# Designing a minibinder against a DUF1488 family protein

The target is a DUF1488 family protein from Hyphomicrobiales.

Target sequence: MPLEAIDCEVVREMNGFSFAMRVAGTQQTVRVFVADDALEADDQAEEEELRSQFESDRGALEAVASEKYCRGRVAADGVVAISLSDVTRFIE

Starting binder: SPEEKRQRRYARRFRLLAAQLRQTKSPKRKVEFLRQIYELLEEVRKDDPEFFKGFLSDAQWDFLESAQEEYAGEEEFDFAELRRRYAQ

The predicted pose of the binder on its target:
């Protein structure tokens, strides 16, 4: 079951951004967390730059989250976490 | 290192385009993402030819060639030719 984008608040966390996506065909939502290291930014980037990079890549990051969810790659707490390895390595 | 950062950015750009290619159900958008992937591959090849040789696995090349045959067979770019000429 893929994830679909919804209009929800993107929350700044300590080292990333979190937001909700909907499980297709249901009313259930899943938290997605995108780590700062998954964004294309300098080591010294401030939150505003990181948020701009997140918004620029949001659609692609949502696609990656949906792929991870469909493969059952969900953290123990139910979060779909996206880190550097998820955006630089491929799962066929 | 600056070289490793550049290579990581290329890998990231490819991964994100590939995810969008797989997600969209619109044939028109699949062609556009395939074209953007081709342009990225040309950029990597021209910038760092040695890195380009191992940039994609055989499975990733097979995926692109199959997608092109299914959706973009009449386009001017050719993944199989790019692979044969520069990634062997």
């Amino acid at each position: 079951m893929p994830l679909e984008a919804i209009d929800c608040e993107v929350v700044r966390e300590m080292n990333g951004f979190s937001f909700a996506m909907r499980v297709a065909g249901t009313q259930q939502t899943v938290r997605v967390f995108v780590a700062d290291d998954a964004l294309e930014a300098d080591d010294q980037a401030e939150e505003e730059e990181l948020r701009s990079q997140f918004e620029s890549d949001r659609g692609a990051l949502e696609a990656v989250a949906s792929e991870k969810y469909c493969r059952g790659r969900v953290a123990a707490d139910g979060v779909v976490a996206i880190s550097l390895s998820d955006v630089t390595r491929f799962i066929e | 290192s600056p070289e490793e950062k550049r290579q990581r950015r290329y890998a990231r750009r490819f991964r994100l385009l590939a995810a969008q290619l797989r997600q969209t159900k619109s044939p028109k958008r699949k062609v556009e993402f395939l074209r953007q992937i081709y342009e990225l591959l040309e950029e990597v090849r021209k910038d760092d030819p040695e890195f380009f040789k191992g940039f994609l696995s055989d499975a990733q090349w097979d995926f692109l060639e199959s997608a092109q045959e299914e959706y973009a067979g009449e386009e001017e770019f050719d993944f199989a030719e790019l692979r044969r000429r520069y990634a062997q």

Every structure and binding effect described here is predicted by computation, not measured.

## Binder helix 1 along the target surface

In the starting binder, F14 rests against target F90 and A19 against target A63. What happens with F14H and A19I?

Prediction: Computed binding goes down sharply, and the starting design remains the incumbent. The mutant has no reliable bound model. Histidine may be too polar a partner for F90, or isoleucine too bulky beside A63.

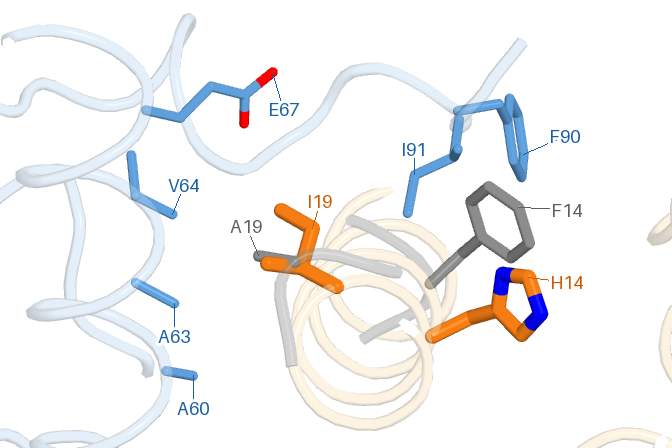
Binder changes F14H and A19I near target A63 and F90, with old side chains gray, new ones orange and target residues blue. Throughout, dashed lines are the polar contacts of just the one model drawn; some don't hold up in repeat predictions, and the text doesn't count them.

Binder A11 grazes target V87, T88 and F90, while binder L16 nestles against target D57, A60 and V87. How does a mutant with A11G and L16V fare?

Prediction: The calculation strongly disfavors it and cannot place it with confidence. Valine may fall short of the patch that leucine reaches, and glycine may loosen the helix.

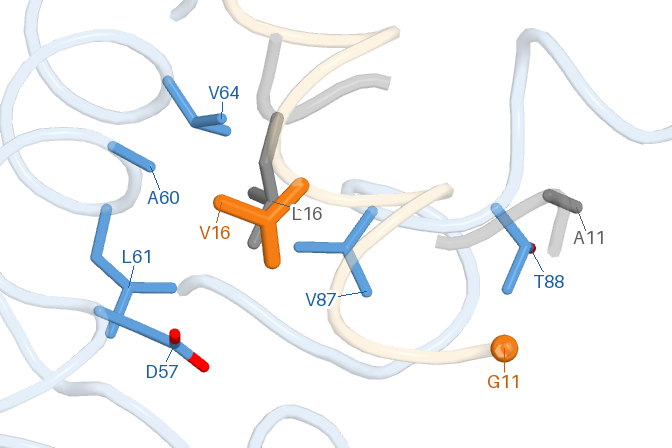
Binder changes A11G and L16V, with target D57, A60, V87 and T88.

Binder R9 forms a salt bridge with target E40. Binder R12 pairs with target E40 and D57, hydrogen-bonds to the A38 backbone and touches L39 and V87. What do R9Y and R12K do?

Prediction: They are expected to reduce affinity greatly, and the bound arrangement becomes uncertain. Tyrosine gives up a charge, while lysine keeps one but probably cannot reproduce the spread of contacts made by arginine's guanidinium group.

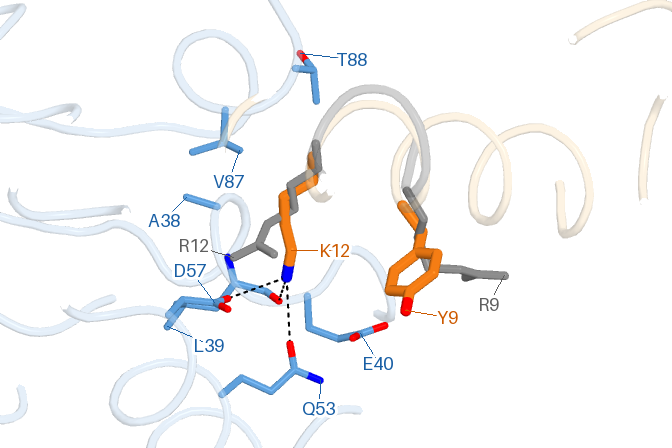
Binder changes R9Y and R12K, with target A38, E40 and D57.

Binder R15 makes a salt bridge with target E67, hydrogen-bonds to the backbone of target D86 and R89, and leans on V87. What is the effect of R15F alone?

Prediction: Computed binding falls steeply, leaving no trustworthy complex. A likely reason is that a rigid, nonpolar ring cannot satisfy the backbone groups along this stretch of the target.

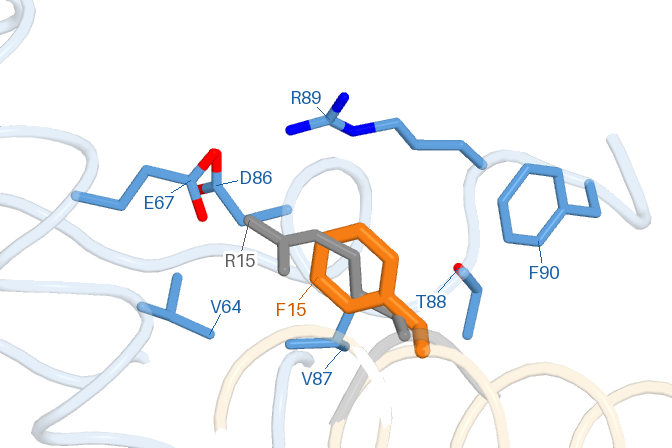
Binder change R15F, with target E67, D86, V87 and R89.

Binder A18 only brushes target F90, and binder Q23 lies against target A63. What follows from A18K and Q23R?

Prediction: This mutant is heavily disfavored, and its position on the target is unresolved. Long, positive side chains may fit poorly here, although no contacts are available to confirm it.

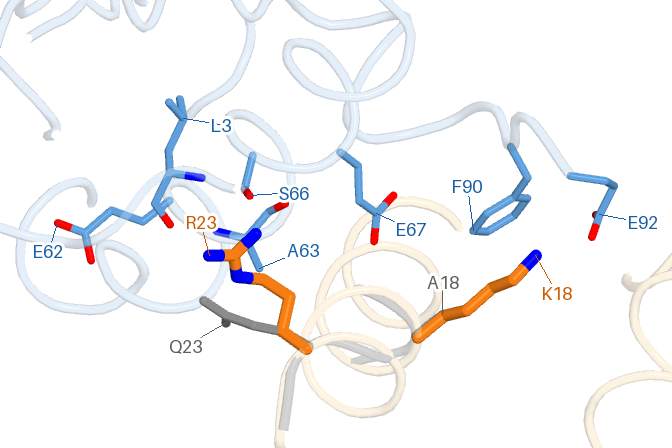
Binder changes A18K and Q23R, overlaid on the earlier design's pose, with target A63, E67 and F90.

Binder R9 both touches target E40 and pairs with its charge, while binder A11 lies at the fringe of target V87, T88 and F90. How do R9K and A11R affect the design?

Prediction: They are expected to enhance affinity, and both carry forward in the new incumbent. K9 still touches E40 but lacks the salt bridge, and R11 only skims V87 and T88. These contacts do not explain the gain, and neither change can be credited alone.

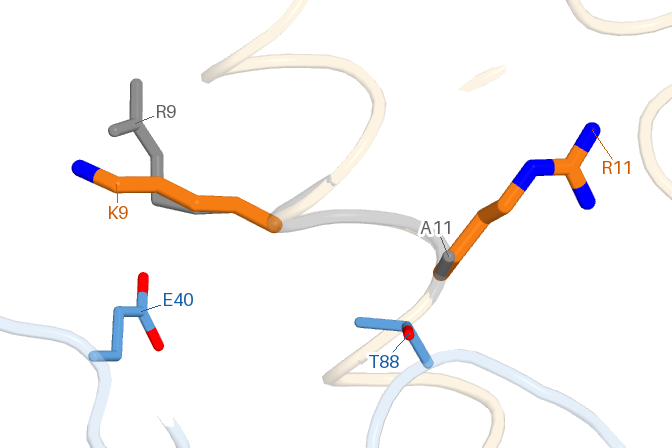
Binder changes R9K and A11R, with target E40 and T88.

## Around target F90

Binder F14 meets target F90, and binder L16 covers target D57, A60 and V87. What if the incumbent takes F14M and L16G?

Prediction: A large loss of affinity is expected, and no dependable binding geometry emerges. Glycine removes the leucine's nonpolar surface and tends to destabilize helices. This fits the L16V mutant, though each shortening of position 16 comes with another change.

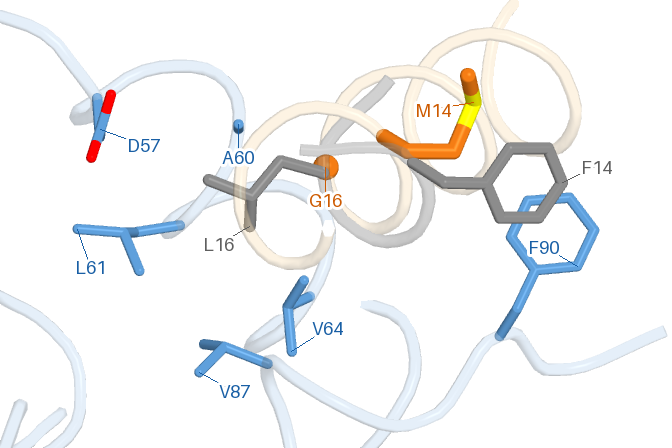
Binder changes F14M and L16G, with target D57, A60, V87 and F90.

Q60, on binder helix 4, also touches target F90. What does Q60E do by itself?

Prediction: Computed binding goes up, and E60 joins K9 and R11 in the incumbent. It lies against F90 as the glutamine does, so contacts alone do not account for the improvement. Since the side chains are similar in shape, the added negative charge is a plausible cause.

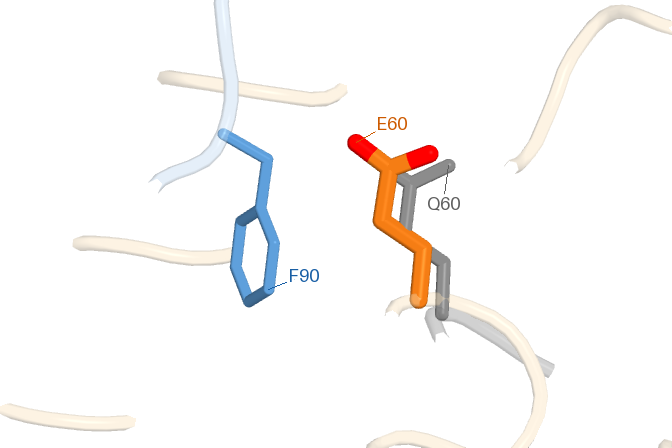
Binder change Q60E beside target F90.

## The polar side chains of binder helix 1

Binder R12 links target E40, D57 and the A38 backbone, and binder Q23 contacts target A63. How does the calculation treat R12L with Q23H?

Prediction: It disfavors them by a wide margin and finds no convincing placement. Leucine can form neither the salt bridges nor the side-chain hydrogen bond. Together with the R12K mutant, this suggests a need for arginine, although Q23H may contribute.

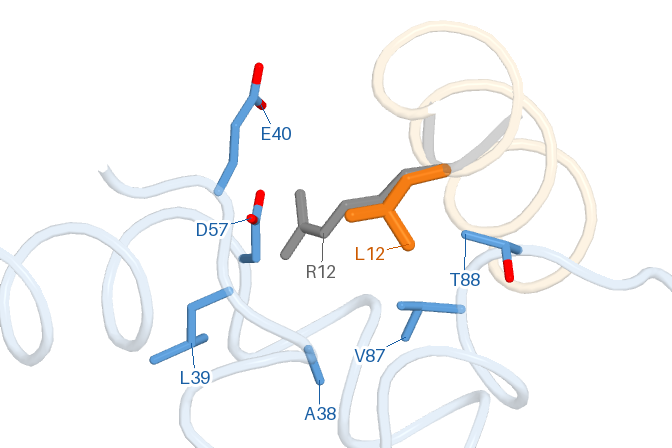
Binder change R12L, overlaid on the earlier design's pose, with target A38, E40 and D57.

Binder R15 reaches target E67 and the backbone of D86 and R89, while binder Q23 sits on target A63. What comes of R15Q and Q23D?

Prediction: Computed binding drops far below the incumbent's, with no well-defined complex. Glutamine may hold its amide at an unsuitable distance from the target backbone, or aspartate may be repelled by this acidic target.

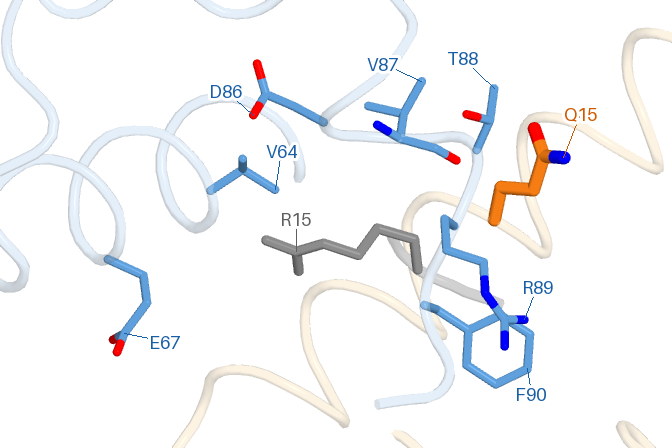
Binder change R15Q, with target E67, D86 and R89.

Binder R15 and R22 both form salt bridges with target E67. R22 also touches target F90 and E92, hydrogen-bonds to the I91 backbone and lies near the like charge of target R71. What do R15H and R22N bring?

Prediction: The pair is expected to reduce affinity severely. H15 lies along target V87 through F90 and hydrogen-bonds to the T88 and F90 backbone. N22 makes no lasting contact, and binder A19 leaves target A63. Leaving E67 without a charged partner probably outweighs the histidine's new contacts.

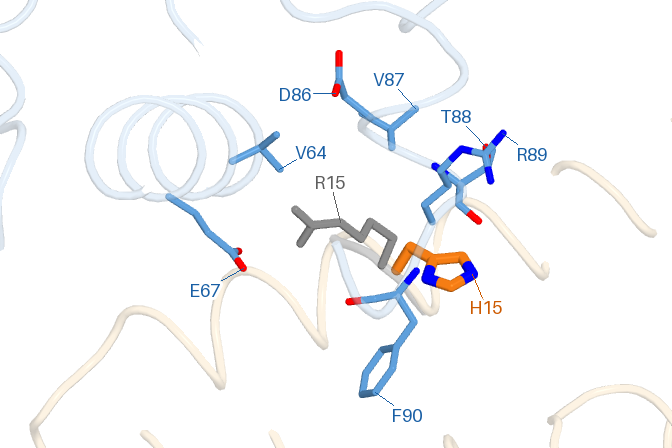
Binder change R15H, with target E67, T88 and F90.

With binder R15 still engaging target E67 and the D86 and R89 backbone, and binder Q23 against target A63, what is the result of R15N and Q23A?

Prediction: The calculation favors this mutant, which becomes the incumbent. N15 hydrogen-bonds to the backbone of target V87 and R89 and rests on V87 and T88, while A23 scarcely reaches A63. Binder Q20 gains contact with target G59, binder A19 loses A63, and binder R22 is no longer close to target R71.

A short, neutral amide may suit this backbone while R22 continues to pair with E67. The smaller residue at position 23 may also let the helix settle differently, so the credit cannot be divided.

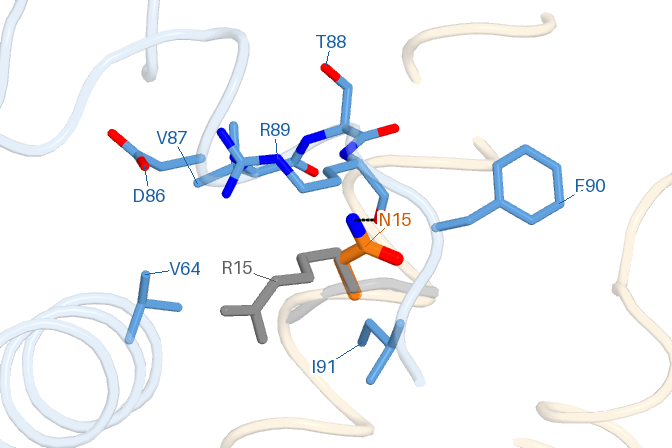
Binder change R15N, with target V87, T88 and R89.

## The amino-terminal end of binder helix 1 and target T88

Binder R8 lies against target T88, and binder N15 bonds to the backbone of target V87 and R89. How do R8V and N15W compare with the incumbent?

Prediction: Computed binding goes down. V8 touches target L84 instead, and W15 spreads over target D86 through R89 and I91, keeping a hydrogen bond to the R89 backbone. Binder R11 gains bonds to the T88 and R89 backbone, but binder Q20 loses target G59. The bulky ring may shift the helix, and broader contact evidently need not improve predicted affinity.

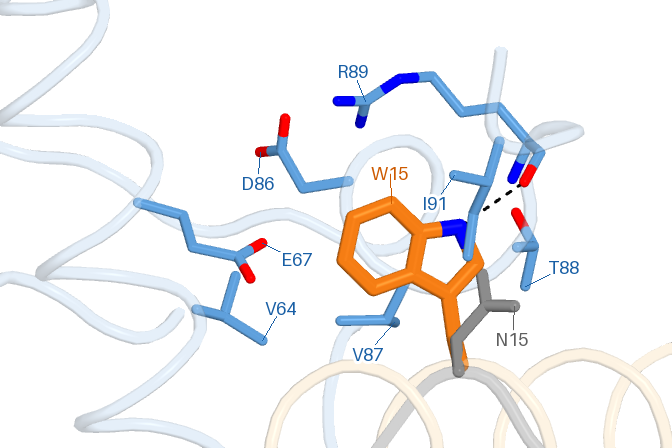
Binder change N15W, with target D86, V87, R89 and I91.

Binder K5 makes only glancing contact with target D43, and binder R8 rests on target T88. What about K5T with R8M?

Prediction: These changes are expected to reduce affinity. T5 brushes target A41, and M8 stays on T88. Binder K9 gains a salt bridge with target E40, and binder N15 a hydrogen bond to the T88 backbone. However, binder K9 and R12 lose their packing against E40, as does binder R11 against target F90. That loss, or the removal of positive charge facing an acidic target, may be responsible.

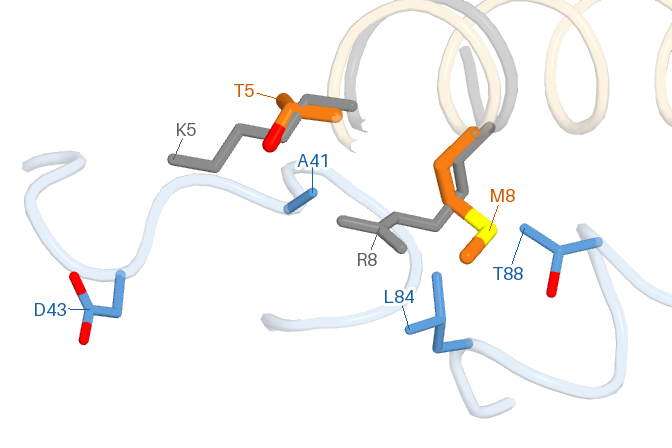
Binder changes K5T and R8M, with target A41, D43 and T88.

## The target loop from R89 to I91 and its neighbors

In the incumbent, binder R22 pairs with target E67, while binder E60 now touches target I91 and hydrogen-bonds to its backbone. What happens with R22M and E60F?

Prediction: The mutant is strongly disfavored and cannot be positioned reliably. Methionine cannot form the salt bridge, nor phenylalanine's side chain the hydrogen bond, so either loss could explain the result.

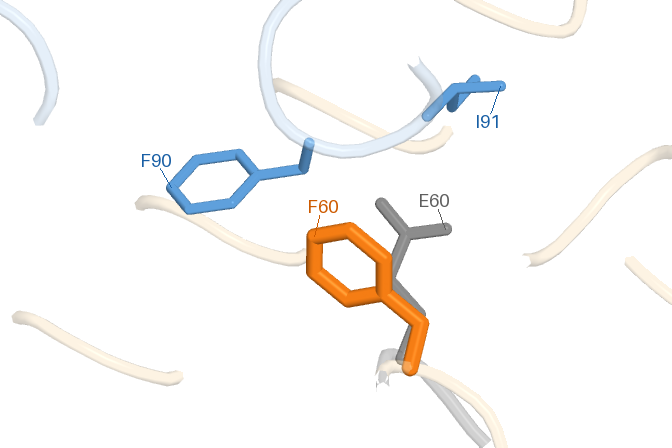
Binder change E60F, with target F90 and I91.

Binder R13 hardly reaches target E40, whereas binder N15 holds the backbone of target V87 and R89. What is the effect of R13N and N15D?

Prediction: Computed binding goes down a long way, with no credible bound structure. Aspartate resembles asparagine in shape, but its charged side chain cannot donate hydrogen bonds and may be repelled by target E67. R13N could add to the cost by removing positive charge and weakening the helix.

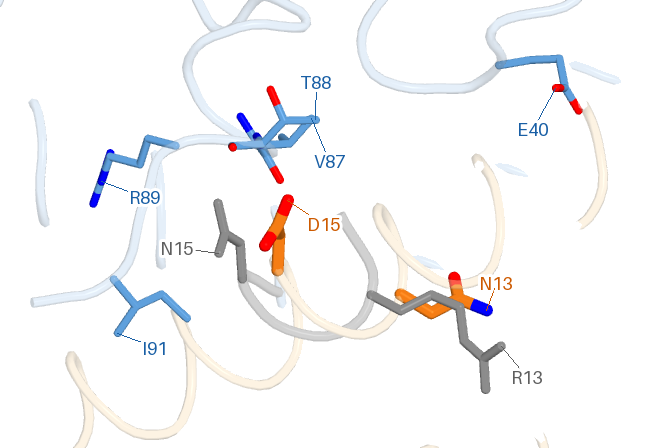
Binder changes R13N and N15D, with target E40, V87 and R89.

## The whole interface

The best design carries R9K, A11R, R15N, Q23A and Q60E, and its computed binding is far better than that of the starting binder.

Final sequence: SPEEKRQRKYRRRFNLLAAQLRATKSPKRKVEFLRQIYELLEEVRKDDPEFFKGFLSDAEWDFLESAQEEYAGEEEFDFAELRRRYAQ

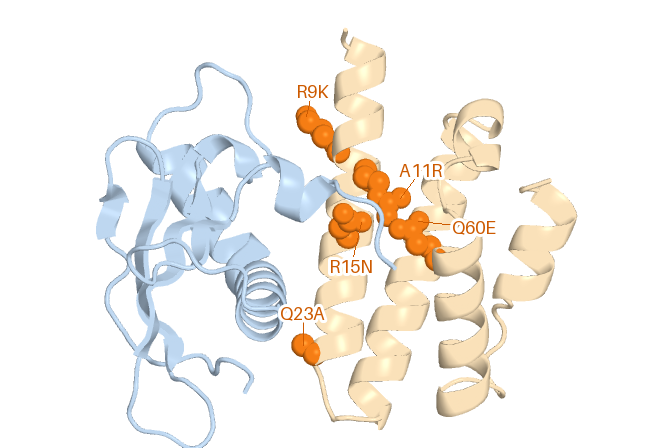
The final complex, with the target pale blue, the binder pale orange and side chains that differ from the start as orange spheres.

The predictions favor a binder whose helix 1 presents positive charges to the target's acidic residues on either side of a small nonpolar patch. Arginine at binder position 12 pairs with target E40 and D57, and arginine at 22 with target E67. Between them, leucine at 16 covers target A60 and V87, and asparagine at 15 bonds to the V87 and R89 backbone. Binder R8, K9 and R11 add contacts with target T88, E40 and F90, binder Q20 meets target G59 and A60, and a small alanine is accepted at 23. On helix 4, glutamate at 60 is favored over glutamine and reaches the backbone of target I91.

The predictions argue against replacing binder R12, shortening L16, or removing the charge at 8 or 22. They also disfavor mutants with an aromatic residue, glutamine or aspartate at 15, and both mutants that replace F14. Only R15F and Q60E are tested alone, so the other preferences are inferences from paired changes.